# Reading a minibinder interface on HARBI1

A glutamate stands on a target helix among mostly hydrophobic neighbours, offering a charge on an otherwise greasy face. The target is the putative nuclease HARBI1 from Synaphobranchus kaupii, and its partner is a 72-residue minibinder. All structures and effects here come from computer prediction, and none is measured.

Target sequence: MAQVICFPTGQDLEMVGACFARLARSPAFRRTAGSIDGCHIRVVPPAAESQDYLNRKLFYSVQMQAICDHRGTFLNLFTGYPGSVHDARVLRLSDVYVHRQYPPQGWFLIGDVQGAVQARYNAQLSKARGVVERAFGVMKTRWRSIFLKALEVQIPFAVEVIDCCAVLHNLCMKTNDLLDPAADDDDDDDDDASESHSDEEQDPGNRTSADGLRAQVAAAASAPVACIPALGDHDYTK

Starting binder: MKVRFIKEDDKLIFEIERDDGNYDYSLYLIVKPLGDNIYRLNIVRVDEDGEVIRRYRVDVKIDSEELKKKFQ

The two are predicted to dock like this:
């Protein structure tokens, strides 16, 4: 078995940090282990559970949380949380956060899972943070025939379809990309009419209507609504 | 996420191991080139008896030299 979506270690991790420092134009980012963000993927939920999947832009979705390296290669996925759930809650319930799988001690992730975070700090981060948004855009553009319309399969299988597309995304990435921070490759997921990035302002969802879903394929760390992890054991937001 | 892949004639078959620990089914991604950078994707869930219980099929255009190399 070959790992296609996995965390970098050793020299590969050191390269990730060096490239993020270059993207941010600041050596303070030398220990950046990745960029984290989420997007919404259109789905057709069961009618009895549709409100759990209704996001703030008023379409039905599941969330795909991902960590990317400096090239936009996916390092980790947490896919399947309903579209009504706040992105901060998705993060805190994800395996990477709950089990402290990544980043390693002394490293940190960059991202804006809570929406408009520290404006001054984010201005220095904008190019580096945009890598994961660009990866989502490339994925959605490459597979427009899949993601332009709602996935008309049962929700647990829709999650598996999304994850398969992410595997293909990584297989299509060059093994030795030249990093070019001057390119306009942060252009866009606006082909998707902003569907993918509206989740950061969502209310916590009521998960009780989703109990009938086959949650083991959607999220390994899915927790009851009342079990929200405390902020701050990892450097996800600092 | 771990993948075991097999080139079989003109197809790539990826057996995908998800982290959820479910042993009641297997997940496959099957990629077949159709020419002109068009690929047929079949995503199938197969139960422990070997029967396909879910299938999603789509034709997509992918312009990727890395993907083309895997069919050579």
């Amino acid at each position: 078995m070959a790992q296609v979506i996995c965390f970098p270690t050793g020299q590969d991790l050191e390269m990730v940090g060096a490239c993020f420092a270059r993207l941010a134009r600041s050596p303070a980012f030398r220990r950046t282990a990745g960029s984290i963000d989420g997007c919404h993927i259109r789905v057709v939920p069961p009618a009895a559970e549709s409100q759990d999947y209704l996001n703030r832009k008023l379409f039905y979705s599941v969330q795909m949380q991902a960590i990317c390296d400096h090239r936009g290669t996916f390092l980790n996925l947490f896919t399947g949380y309903p579209g009504s759930v706040h992105d901060a809650r998705v993060l805190r319930l994800s395996d990477v956060y709950v089990h402290r799988q990544y980043p390693p001690q002394g490293w940190f992730l960059i991202g804006d899972v809570q929406g408009a975070v520290q404006a001054r700090y984010n201005a220095q981060l904008s190019k580096a943070r945009g890598v994961v948004e660009r990866a989502f855009g490339v994925m959605k553009t490459r597979w427009r025939s899949i993601f332009l319309k709602a996935l008309e399969v049962q929700i647990p299988f829709a999650v598996e379809v999304i994850d398969c597309c992410a595997v293909l995304h990584n297989l299509c990435m060059k093994t030795n990309d030249l990093l070019d921070p001057a390119a306009d490759d942060d252009d866009d997921d606006d082909d998707d009419a902003s569907e993918s990035h509206s989740d950061e302002e969502q209310d916590p969802g009521n998960r009780t209507s989703a109990d009938g879903l086959r949650a083991q394929v959607a999220a390994a760390a899915s927790a009851p609504v009342a079990c929200i992890p405390a902020l701050g054991d990892h450097d996800y937001t600092k | 996420m771990k993948v075991r892949f097999i080139k079989e004639d003109d197809k790539l078959i990826f057996e995908i191991e998800r982290d959820d620990g479910n042993y009641d089914y297997s997940l496959y991604l099957i990629v077949k080139p159709l020419g002109d950078n068009i690929y047929r994707l079949n995503i199938v869930r197969v139960d422990e008896d070997g029967e396909v219980i879910r299938r999603y099929r789509v034709d997509v255009k992918i312009d990727s030299e890395e993907l083309k190399k895997k069919f050579q």

That glutamate is the target's E160. The binder lays its sheet across this helix, and its first strand pairs with the target's N-terminal strand. Every replacement is made in the binder, and each variant is compared with the working design, the best so far.

## 1. Positions 51, 54 and 70

Do E to K at position 51, R to A at position 54 and K to R at position 70 impair binding?

Prediction: No, they improve binding, and all three enter the working design.

On the binder's fifth strand, position 54 gives up a hydrogen bond to target Q154 but still touches target F157, which binder R45 now also reaches. Loop position 51 has no lasting contact, and helix position 70 only grazes target L171, before and after. A small nonpolar residue may suit the surface beside F157, but no single replacement can take the credit.

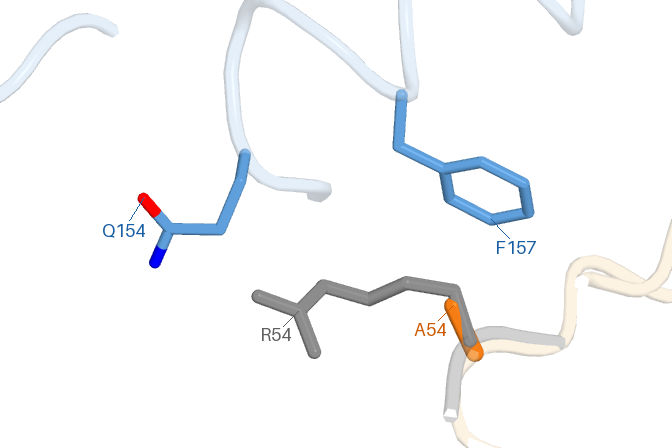
R to A at position 54 beside target Q154 and F157, with the old side chain gray, the new one orange and target residues blue. The close-ups each come from a single predicted structure, whose polar contacts are dashed; only those that persist from model to model count as bonds in the text.

## 2. Position 63

Would D to K at position 63 count as affinity maturation?

Prediction: No, affinity stays flat, and the working design stands.

The loop aspartate has no stable partner. The lysine just brushes target D185 as the binder repositions, probably too fleetingly for the opposite charges to help.

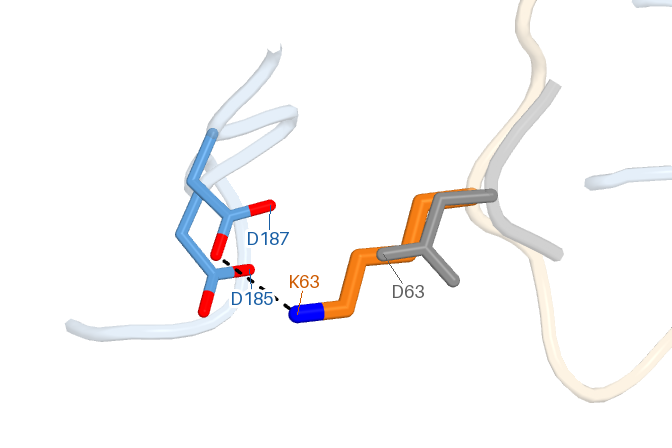
D to K at position 63, with target D185 and D187.

## 3. Positions 1, 66 and 70

Tighter or looser after M to Y at position 1, E to P at position 66 and R to I at position 70?

Prediction: Looser, so the variant is set aside.

Binder M1 forms backbone hydrogen bonds with target V4 and I5 and rests against I5, D163 and V167. Tyrosine adds a hydrogen bond to D163 but loses I5 and V167. In the binder's helix, P66 trades target C172 and K174 for T175 and N176, while I70 skims T175. The binder moves, and its S64 loses a hydrogen bond to the C172 backbone. Either disturbed end could explain the decline.

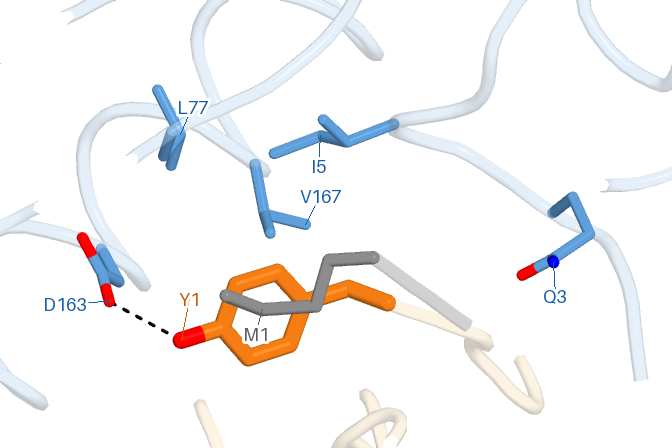
M to Y at position 1, with target Q3, I5, L77, D163 and V167.

## 4. Positions 27, 29 and 67

How would you characterise binding after L to W at position 27, L to S at position 29 and L to F at position 67?

Prediction: Severely impaired binding; the variant is dropped.

On the binder's third strand, L27 and L29 cover target C164, with L27 also against E160. Binder L67 meets target C172. The variant cannot be placed reliably, so its contacts are unknown. Crowding by the aromatic rings and lost hydrophobic cover from the serine are both plausible causes.

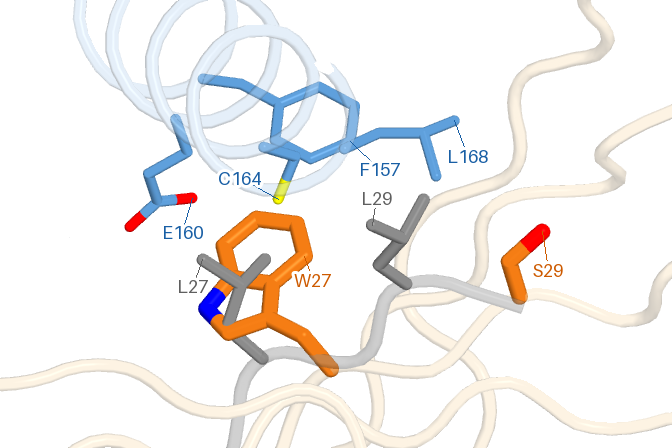
L to W at position 27 and L to S at position 29, overlaid on the earlier pose with target F157, E160, C164 and L168.

## 5. Position 58

Does V to A at position 58 impair binding?

Prediction: No, binding is left intact, and the working design keeps its valine.

Both side chains reach target I146 from the fifth strand. The binder adjusts its position, perhaps letting the shorter alanine preserve the contact.

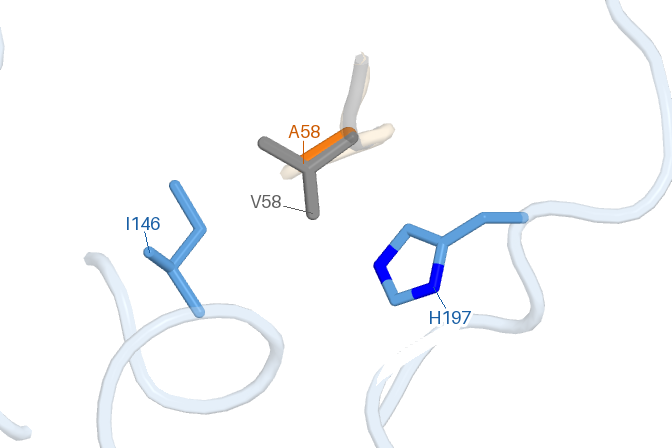
V to A at position 58 near target I146 and H197, with the old binder overlaid on the new pose.

## 6. Positions 18, 27 and 67

Would R to H at position 18, L to R at position 27 and L to S at position 67 mature affinity?

Prediction: No, they erode it sharply, and none is kept.

Binder R18 forms a salt bridge with target E160, which a shorter, mostly neutral histidine would struggle to match. The leucines covering target C164 and C172 give way to a charge and a hydroxyl. No trustworthy placement emerges. As in variant 4, positions 27 and 67 change together, which suggests they matter without isolating either.

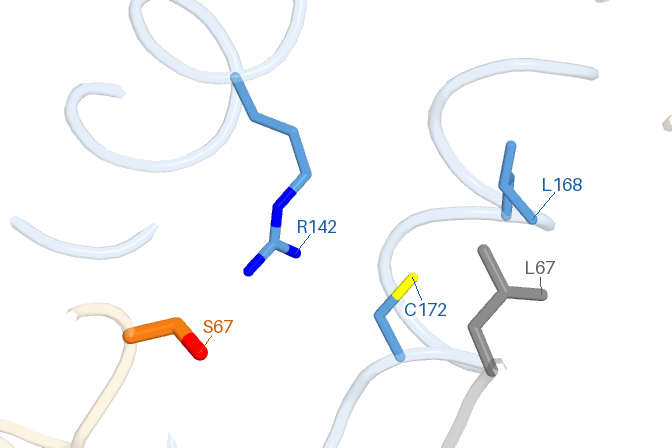
L to S at position 67, overlaid on the earlier pose with target R142, L168 and C172.

## 7. Position 17

Tighter or looser after E to R at position 17?

Prediction: Neither, really, so the glutamate stays.

Both loop residues lean on the target's M1, although the binder's own M1 loses target V167. The contact at position 17 seems indifferent to the sign of the charge.

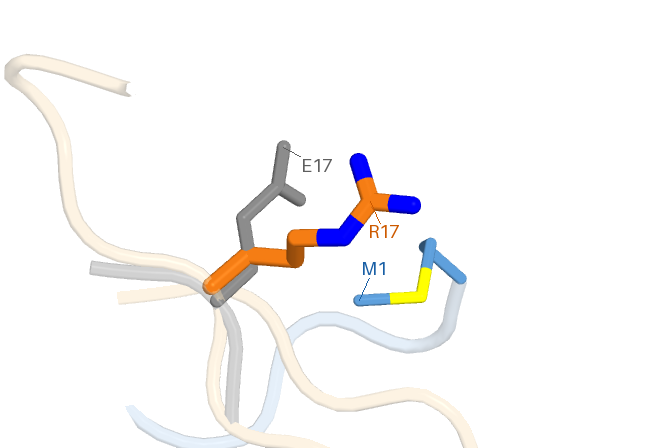
E to R at position 17, with target M1.

## 8. Position 54

What becomes of binding after A to P at position 54?

Prediction: It is essentially unchanged, and the alanine remains.

Position 54 leaves target F157 for A220 and I228 in a rearranged complex. Binder M1 loses its backbone bonds to target V4 and I5, while binder V3 gains target V167 and binder F14 gains V4. Proline usually fits strands poorly, but here gains may offset losses.

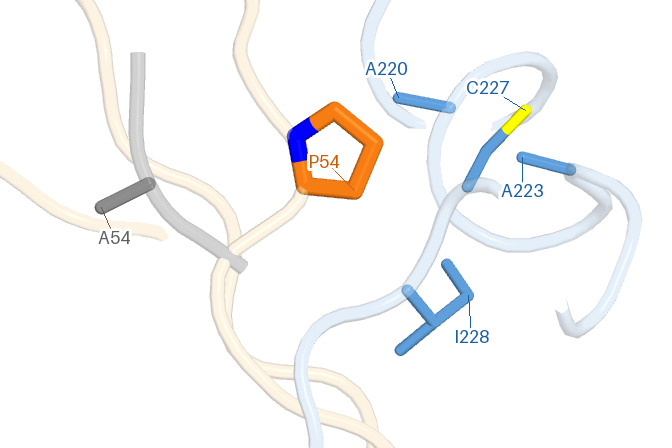
A to P at position 54 near target A220, A223, C227 and I228, with the old binder overlaid on the new pose.

## 9. Position 56

Does Y to D at position 56 impair binding?

Prediction: Yes, binding is impaired, and the tyrosine is retained.

From the fifth strand, the ring spans target I146, L151, F157 and V161. Aspartate keeps only F157, and the binder settles differently. The likely cost is twofold: a hydrophobic patch loses its cover, and a charge sits beside it.

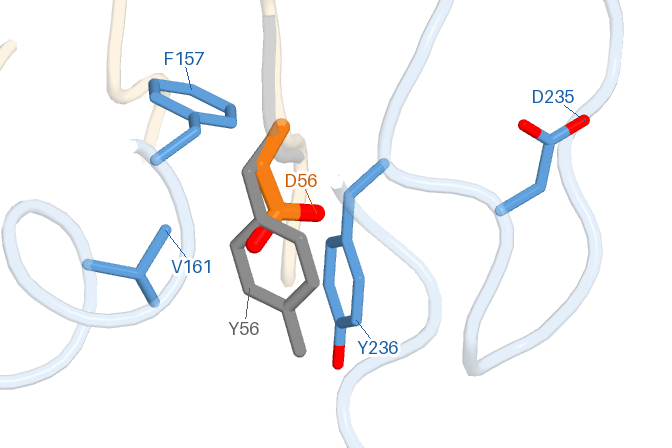
Y to D at position 56 near target F157, V161, D235 and Y236, with the old binder overlaid on the new pose.

## 10. Position 3

Is V to L at position 3 an affinity-maturing change?

Prediction: No, affinity holds level, so it is not adopted.

Despite some movement of the binder, this first-strand position keeps its backbone bond to target A2 and its contact with V4. Backbone pairing presumably cares little about one extra carbon.

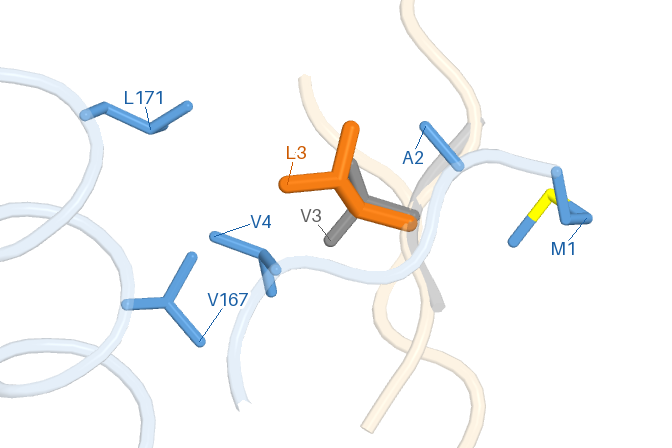
V to L at position 3 near target M1, A2, V4, V167 and L171, with the old binder overlaid on the new pose.

## 11. Position 70

Tighter or looser after R to K at position 70?

Prediction: About the same, and the arginine stays.

Lysine lies more fully against target L171, to no evident benefit. Because this reverses one replacement from variant 1, that earlier gain probably owes little to position 70.

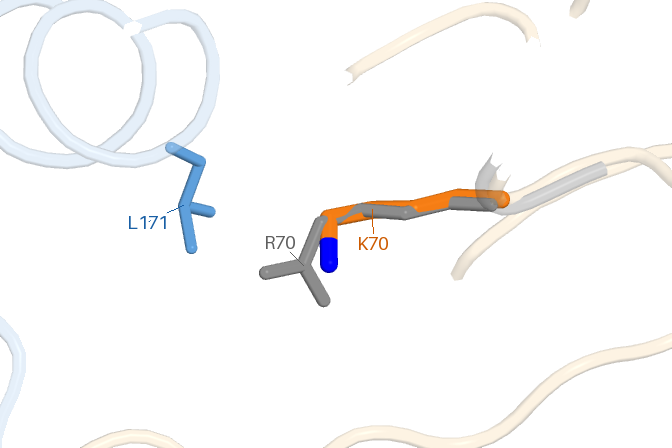
R to K at position 70, with target L171.

## 12. Positions 4, 52 and 61

Characterise binding after R to D at position 4, V to I at position 52 and K to N at position 61.

Prediction: Unchanged binding; the working design stands.

On the first strand, position 4 loosens its contact with target M1. Loop position 52 still has no steady partner, and fifth-strand position 61 still only skims target R142. These edge positions appear tolerant.

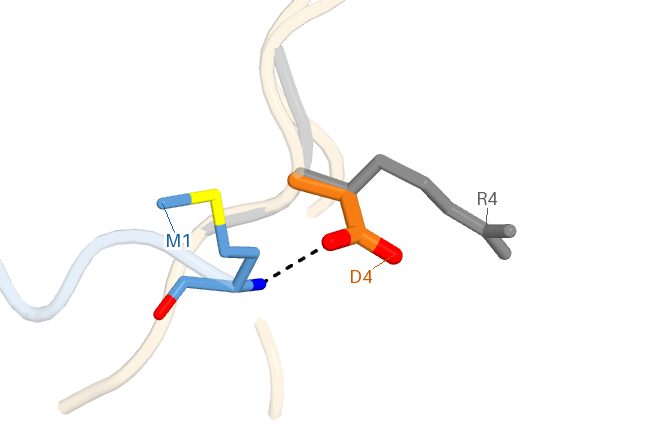
R to D at position 4, with target M1.

## 13. Positions 3, 25 and 45

Do V to A at position 3, Y to H at position 25 and R to H at position 45 impair binding?

Prediction: Yes, binding weakens, and the variant is discarded.

The strand pairing slips: binder A3 takes over M1's backbone bonds to target V4 and I5, and binder F5 pairs with target A2. Both histidines hydrogen-bond to target E160, but position 25 loses its packing there and position 45 its salt bridge. The changed register, the weaker hold on E160, or both may be responsible.

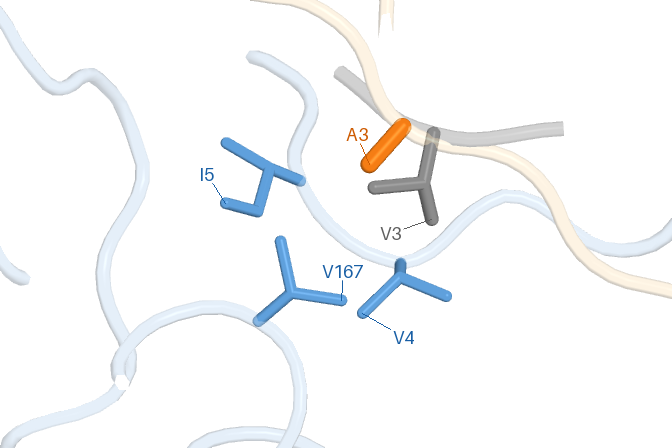
V to A at position 3 near target V4, I5 and V167, with the old binder overlaid on the new pose.

## 14. Position 45

Would R to L at position 45 mature affinity?

Prediction: No, affinity stays flat, so the arginine is kept.

On the fourth strand, leucine retains target F157 but forfeits the E160 salt bridge. The binder shifts, and its R18 gains a salt bridge with target D163, possibly compensating. Losing the bridge from position 45 therefore seems insufficient to explain variant 13.

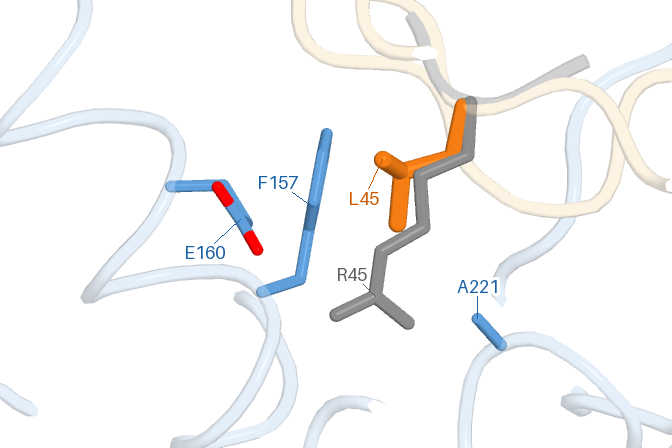
R to L at position 45 near target F157, E160 and A221, with the old binder overlaid on the new pose.

## 15. Position 55

Tighter or looser after R to S at position 55?

Prediction: Tighter, and the serine joins the working design.

On the fifth strand, arginine grazes target F157, while serine grazes F157 and V153. Elsewhere, binder I16 gains target V167 and binder I62 gains L168, though binder D20 comes near the like-charged target E160. Removing a long side chain may let the sheet settle better, but the local contacts do not explain the gain.

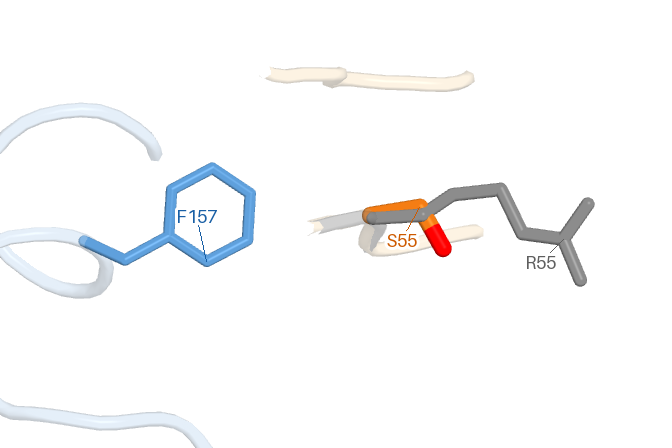
R to S at position 55, with target F157.

## What this target wants

The best design overall carries K51, A54, S55 and R70 and is predicted to bind better than the start, with a confidently modelled interface.

Final binder: MKVRFIKEDDKLIFEIERDDGNYDYSLYLIVKPLGDNIYRLNIVRVDEDGKVIASYRVDVKIDSEELKKRFQ

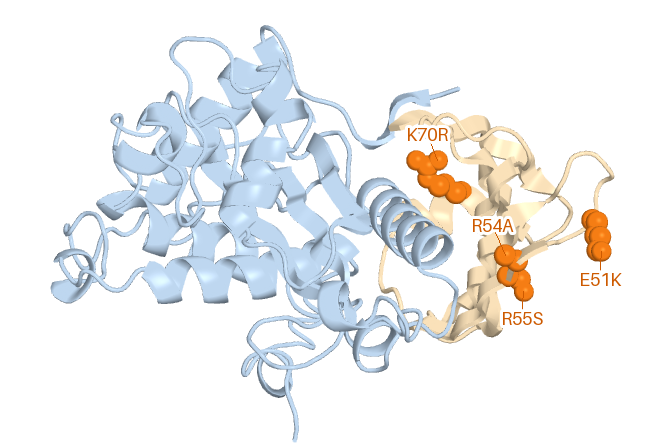
The final complex, with the target pale blue, the binder pale orange and side chains that differ from the start as orange spheres.

The predictions favor hydrophobic cover for this site. The clearest case is binder Y56, a large ring over target I146, L151, F157 and V161. Binder leucines 27, 29 and 67 also look worth keeping over target C164 and C172, though they are only tested in combination.

Around that core, the favored design pairs binder M1 and V3 with the target's first strand, bonds binder S64 to the target C172 backbone, and surrounds target E160 with binder R18, Y25 and R45. Leucine can stand in for R45. Small residues are favored at binder position 55 and possibly 54.

The predictions argue against aspartate at position 56, combined bulky or polar replacements of those leucines, and disturbing the strand pairing together with other anchors. Charge reversals at the rim bring no predicted gain by themselves.